# Substitutions in a nanobody against a nitrogen regulatory protein

The target was a nitrogen regulatory protein from Eubacteriales.

Target sequence: MSTIVKREMIFDNIKVESRDKREAIRIISHLCSRHNAAYELRLIDAFRKRELLDSTGFGGGIAMPHARIRGLCDPVFAVVRFAWPVEWEAIDGEPVDLAVVAITPAEPEKNKHLPTLAMLARKLMNDEFVYNLKHCTDKNQLYDYMLREMR

Starting nanobody, numbered sequentially along the chain: EVQLVESGGGLVQPGRSLTLSCAASGFTFSDEPMGWYRQAPGKQRELVAAIDSEEAAYADSVKGRFTISRDNAKNSIYLQMNSLRPEDTALYYCAKRNERAILSPNPYDNYYWGQGTQVTVSS

The two are predicted to dock like this:
Amino acid sequence: MSTIVKREMIFDNIKVESRDKREAIRIISHLCSRHNAAYELRLIDAFRKRELLDSTGFGGGIAMPHARIRGLCDPVFAVVRFAWPVEWEAIDGEPVDLAVVAITPAEPEKNKHLPTLAMLARKLMNDEFVYNLKHCTDKNQLYDYMLREMR
Amino acid sequence: EVQLVESGGGLVQPGRSLTLSCAASGFTFSDEPMGWYRQAPGKQRELVAAIDSEEAAYADSVKGRFTISRDNAKNSIYLQMNSLRPEDTALYYCAKRNERAILSPNPYDNYYWGQGTQVTVSS
């Protein structure tokens, strides 16, 4: 549980110039790919395919984009706080300033973290949890909070 | 010390093909993730094709028309561009990751770049 929350996957003050979901997904994919352009393209495709089913915007300024990737051994979670709100077609019509990103194995037998993803989605409906995520002073505090909450 | 040199651009008619080349030096080339970006006038650089140790990946706009390949003996990657369209007109750049750079949302900061090779698709 705690090993899937990584310090290098916490991003703050991320500028999406167009304020558009498609650009935000490209930027999230770039950041999560960790310099691997081929992986970036695979992430873009997977995130966009998920968004085509329905918006990952939860409401309250929150999105939970997720991607299923073939051959992934362990899930990856990332937290992205945007410098300004991004349009996400969220269920409440509000733009998003916080994305909680999940990248999971596509193979069903490898996806033992589905209960964790469901728990995270439930936590994102909790006003106190969201308030604390948005009010961490820097990415180190944000990392520490996520690590504690996802144990 | 990292050097990337693109070549093979030119002026071609719609529907024709071009092969771009990128000769690399100054790093261990085998299995290094490599990519092709393009930049049309007034637009940002966009990633169109990339290859790593596993396989190639492509942007939707070029799937089925472009093929990236690698030749480790020549320290080179290639971009075979078929069925070219006017919207493919751009300066094409070869890119290699800069692992020492702080990761940023702007790919310009995270890659070493070549000088680019111009592809113009026009009647």
């Amino acid at each position: 549980m705690s090993t899937i929350v990584k310090r290098e996957m916490i991003f703050d003050n991320i500028k999406v110039e167009s304020r558009d979901k498609r650009e935000a997904i490209r930027i999230i994919s770039h950041l999560c790919s960790r310099h691997n352009a081929a992986y970036e393209l695979r992430l873009i495709d997977a995130f966009r395919k998920r968004e085509l089913l329905d918006s990952t915007g939860f409401g309250g300024g929150i999105a939970m984009p997720h991607a299923r990737i073939r051959g992934l051994c362990d899930p990856v979670f990332a937290v992205v706080r945007f410098a300004w709100p991004v349009e996400w077609e969220a269920i409440d019509g509000e733009p998003v300033d916080l994305a909680v990103v999940a990248i999971t194995p596509a193979e069903p037998e490898k996806n033992k973290h589905l209960p964790t993803l469901a728990m995270l989605a439930r936590k994102l409906m909790n006003d106190e949890f969201v308030y604390n995520l948005k009010h961490c002073t820097d990415k180190n505090q944000l990392y520490d909070y996520m690590l504690r909450e996802m144990r | 010390e990292v050097q990337l040199v693109e070549s093979g651009g030119g002026l071609v008619q719609p529907g024709r093909s071009l092969t771009l080349s990128c000769a690399a030096s100054g790093f261990t080339f085998s299995d290094e993730p490599m990519g092709w970006y393009r930049q049309a006038p007034g637009k940002q650089r966009e990633l169109v094709a990339a290859i790593d140790s596993e396989e190639a990946a492509y942007a939707d706009s070029v799937k089925g028309r472009f093929t990236i390949s690698r030749d480790n003996a020549k320290n080179s990657i290639y971009l075979q561009m078929n069925s070219l369209r006017p919207e493919d007109t751009a300066l094409y750049y070869c890119a290699k990751r800069n692992e020492r750079a702080i990761l940023s949302p702007n790919p310009y900061d995270n890659y070493y770049w070549g000088q680019g090779t111009q592809v113009t698709v026009s009647s």

All structures and outcomes below were computed, and none was confirmed by experiment.

## Trial 1: R97→Y

R97→Y was predicted to be far worse than the current lead, the starting nanobody. R97, in the binder's CDR3, had rested against target H35, and with tyrosine there was no reliable model of the complex. A rigid ring may have fitted less easily beside the histidine than arginine's flexible chain.

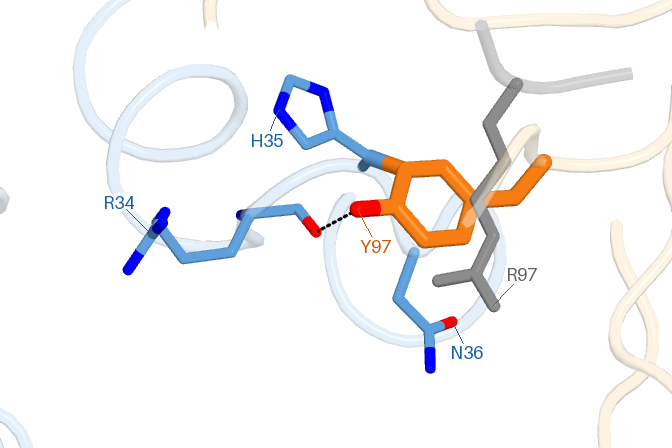
R97→Y near target R34, H35 and N36, with the old side chain in gray, the new one in orange and target residues in blue. Each close-up shows one of several predicted models, with close polar atoms joined by dashes; the text counts only contacts that most of the models share.

## Trial 2: N110→D and Y111→H

This variant was expected to lose much of the current lead's affinity. In CDR3, N110 had hydrogen-bonded to target H30 and touched H35, while Y111 lay against H30. The substitutions added a negative charge and shrank an aromatic ring, but without a dependable bound structure their effects could not be separated.

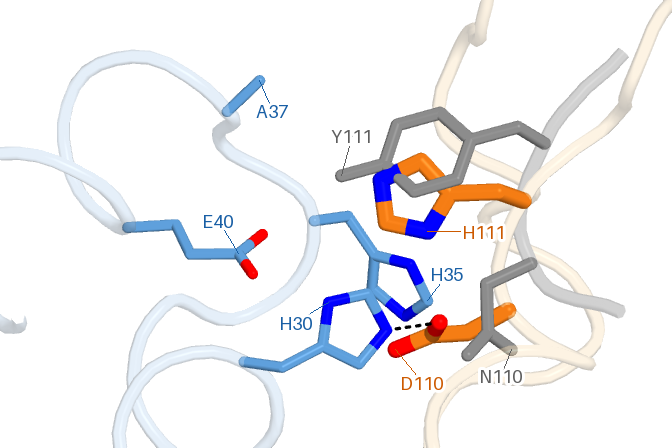
N110→D and Y111→H with target H30, H35, A37 and E40.

## Trial 3: P33→A and E55→D

The predicted outcome for this pair was a large loss of affinity. P33 in CDR1 had contacted target N36, whereas E55 in CDR2 only grazed A38 and R42. The variant could not be placed with confidence, and losing proline's rigidity, shortening the acid, or both could have been responsible.

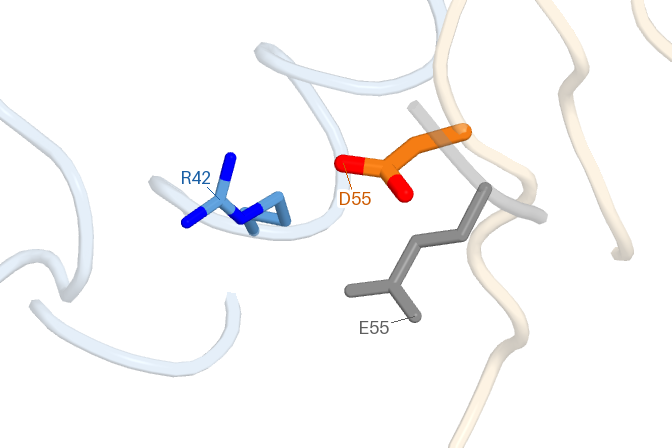
E55→D with target R42.

## Trial 4: N110→D

After N110→D alone, the modelled binder held the target far more loosely than the current lead did. No trustworthy arrangement emerged. Aspartate has nearly the shape of asparagine but is charged and lacks its hydrogen-bond donor, which suggests that target H30 and H35 suited the neutral amide. This substitution was damaging even without Y111→H.

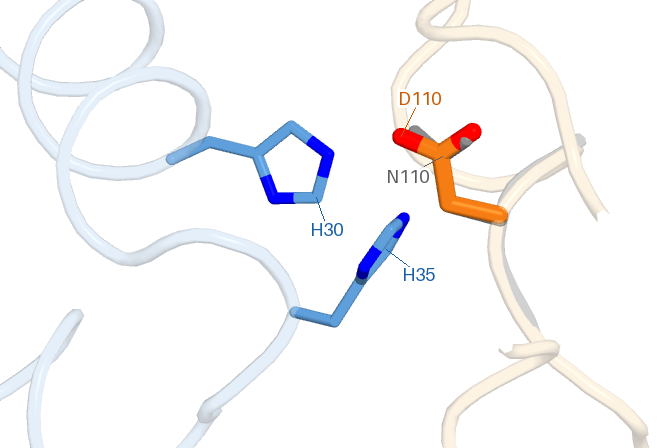
N110→D laid onto the earlier design's pose, with target H30 and H35.

## Trial 5: R97→H and P107→T

According to the model, R97→H with P107→T probably impaired recognition severely. In CDR3, R97 had leaned on target H35 and P107 had only brushed H30, and the variant's contacts were uncertain. As in trial 1, a ring replaced arginine, though removing a proline may also have loosened the loop.

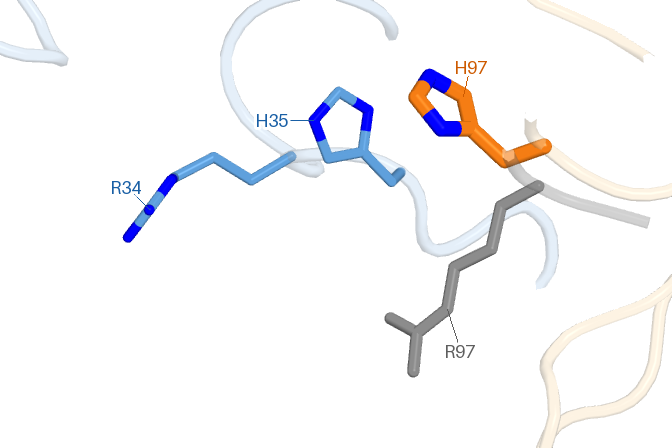
R97→H with target R34 and H35.

## Trial 6: N110→Q and Y111→E

Against the current lead, this pair was computed to be far worse, and it gave no convincing complex. Glutamine kept the binder's amide but lengthened its reach, perhaps spoiling the hydrogen bond to target H30. Glutamate replaced the ring beside that same histidine with a charge. Either could have caused the loss.

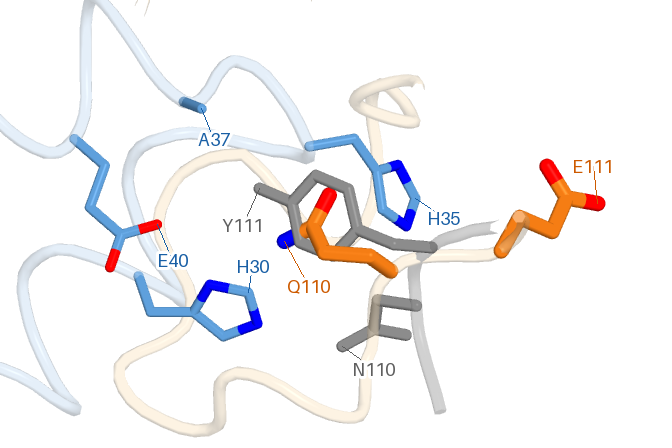
N110→Q and Y111→E laid onto the earlier design's pose, with target H30, H35, A37 and E40.

## Trial 7: P105→S

The P105→S variant was predicted to lose a great deal of affinity. P105 in CDR3 had sat against I27 on a target helix, and the serine version found no well-defined position on the target. Proline offers a nonpolar ring and a constrained backbone, and a small polar residue probably replaced neither.

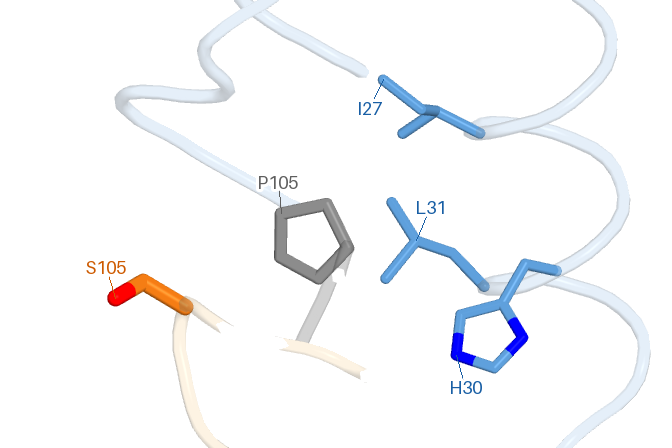
P105→S laid onto the earlier design's pose, with target I27, H30 and L31.

## Trial 8: P33→D and A57→G

For P33→D with A57→G, the prediction was a large drop in affinity. Binder D33 kept the contact with target N36, reached A37 and hydrogen-bonded to its backbone. In CDR2, A57 had fitted against target A38 and L41, but glycine only skimmed L41.

CDR3 changed too. N110 gained a hydrogen bond to target H35, but L103 lost touch with F11 and L31, and S104 lost its backbone hydrogen bond to H30. This trial alone could not assign the damage to either substitution.

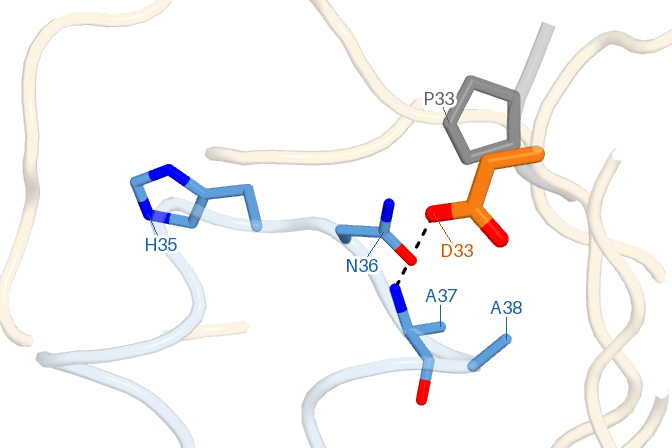
P33→D with target H35, N36, A37 and A38.

## Trial 9: Y58→W

With Y58→W, the binder's predicted grip was much weaker than the current lead's. Y58 in CDR2 had made only glancing contact with target L41, and the variant's placement was unresolved. The larger ring may have crowded its neighbours, but so slight a contact did not explain the result.

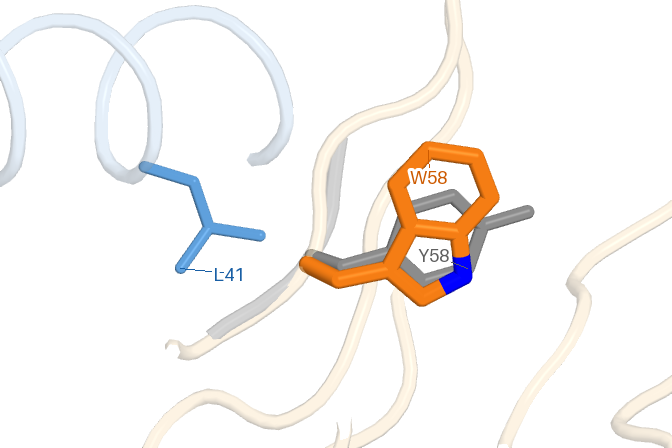
Y58→W with target L41.

## Trial 10: E55→W

The model indicated that E55→W probably harmed recognition greatly, and it offered no reliable complex. Binder E55 had been at the fringe of target A38 and R42. Tryptophan added bulk and removed a negative charge near the arginine, though the contacts did not establish either as the cause.

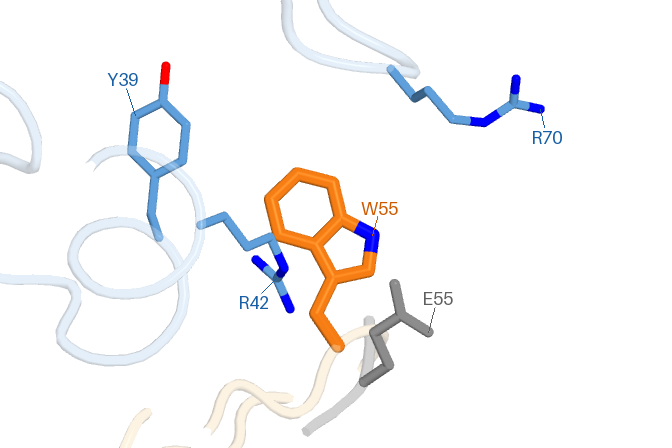
E55→W laid onto the earlier design's pose, with target Y39, R42 and R70.

## Trial 11: S104→T

S104→T came out about equivalent to the current lead in the prediction. This CDR3 position made a backbone hydrogen bond to target H30 both before and after, which plausibly explains why an extra methyl group mattered little. The substitution was not kept, and the starting nanobody remained the current lead.

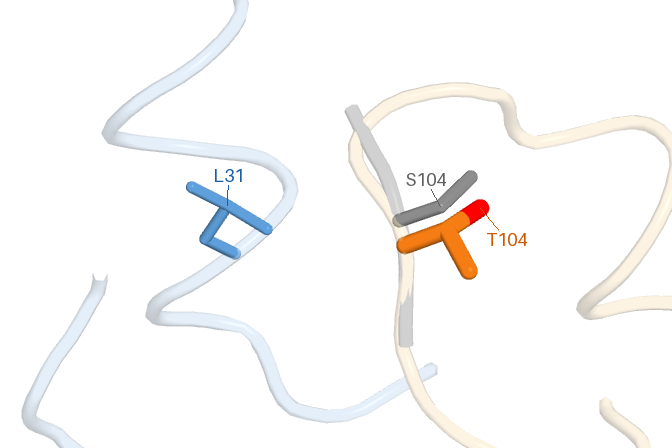
S104→T with target L31.

## Trial 12: P33→D

The variant with P33→D alone was expected to gain affinity, and it became the current lead. Where proline had touched target N36, aspartate contacted N36 and A37 and hydrogen-bonded to the backbone of A37 and A38. Those alanines begin a helix, where exposed backbone NH groups tend to welcome a carboxylate. This apparently outweighed the loss of binder D52's hydrogen bond to N36.

Trial 8 differed from this variant only by A57→G, which points to the glycine as the source of that loss.

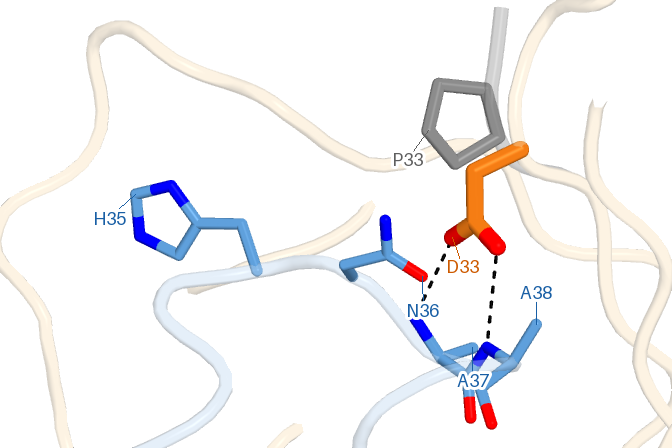
P33→D with target H35, N36, A37 and A38.

## Trial 13: A57→Y

Adding A57→Y to the current lead brought a large predicted loss of affinity. The binder's alanine had faced the target helix around L41, and tyrosine left no credible bound structure. Taken with the glycine result, this suggests a snug space where a methyl group fitted, a ring was too big, and glycine was too small or too flexible.

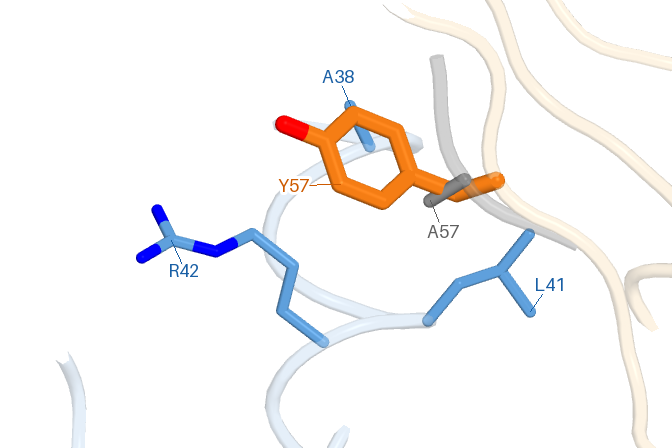
A57→Y with target A38, L41 and R42.

## Trial 14: I102→Y and L103→N

After I102→Y and L103→N, the binder was modelled as holding the target more tightly than the current lead did, and both were carried forward with D33. In CDR3, I102 had made no consistent target contact, and tyrosine only just reached H35. L103 had lain against target F11, L31 and R34, whereas asparagine stayed against L31 and hydrogen-bonded to its backbone.

A directional bond may have positioned the loop better than leucine's broader contact did. Neither substitution was tried alone, however, so the gain belongs to the pair.

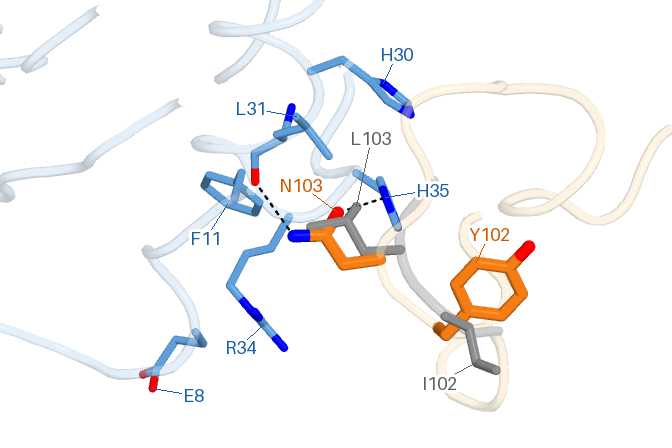
I102→Y and L103→N with target E8, F11, H30, L31, R34 and H35.

## Trial 15: P105→S

In the model, P105→S probably impaired recognition relative to the current lead, and it was not kept. Binder P105 now rested on target L31, while serine made no lasting contact. Hydrogen bonds also disappeared from binder N103 to the L31 backbone, and from S104 and N110 to target H30. These wider losses, together with trial 7, suggest that proline held CDR3 in shape for its neighbours.

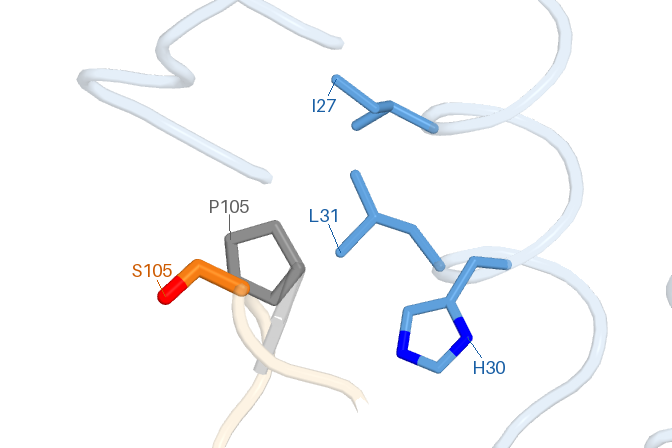
P105→S with target I27, H30 and L31.

## The final design

The best design carried P33→D, I102→Y and L103→N. It was predicted to be far better than the start, with moderate confidence in its modelled interface.

Final sequence: EVQLVESGGGLVQPGRSLTLSCAASGFTFSDEDMGWYRQAPGKQRELVAAIDSEEAAYADSVKGRFTISRDNAKNSIYLQMNSLRPEDTALYYCAKRNERAYNSPNPYDNYYWGQGTQVTVSS

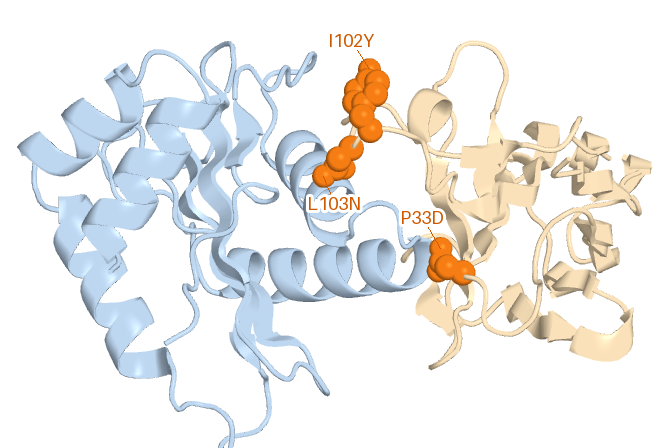
The whole final complex, with the target in pale blue, the binder in pale orange and side chains that differ from the start as orange spheres.

## What this target wants from a binder

Around target N36 to A38, the predictions favored aspartate at binder position 33, bonding to the backbone at the start of the helix. Beside target L41, they favored a small alanine at 57. Binder L47 and A50 also lay along this helix, and D52, K63 and D60 formed salt bridges with target R42, D45 and R48, respectively, although D60 also sat near the like-charged D45. None of those five binder positions was varied.

Around target H30, L31 and H35, the predictions favored a CDR3 with arginine at 97, a rigid proline at 105, a short neutral amide at 110, and Y102 with N103 as a pair. Position 104 accepted serine or threonine. Binder Y111 contacted both histidines and bonded to the H35 backbone, but it was never changed alone.

The substitutions to avoid, on these predictions, were glycine or tyrosine at 57, tryptophan at 55 or 58, tyrosine at 97, serine at 105 and aspartate at 110. Overall, the model favored short polar side chains that reached the target's backbone, with the close packing around them preserved.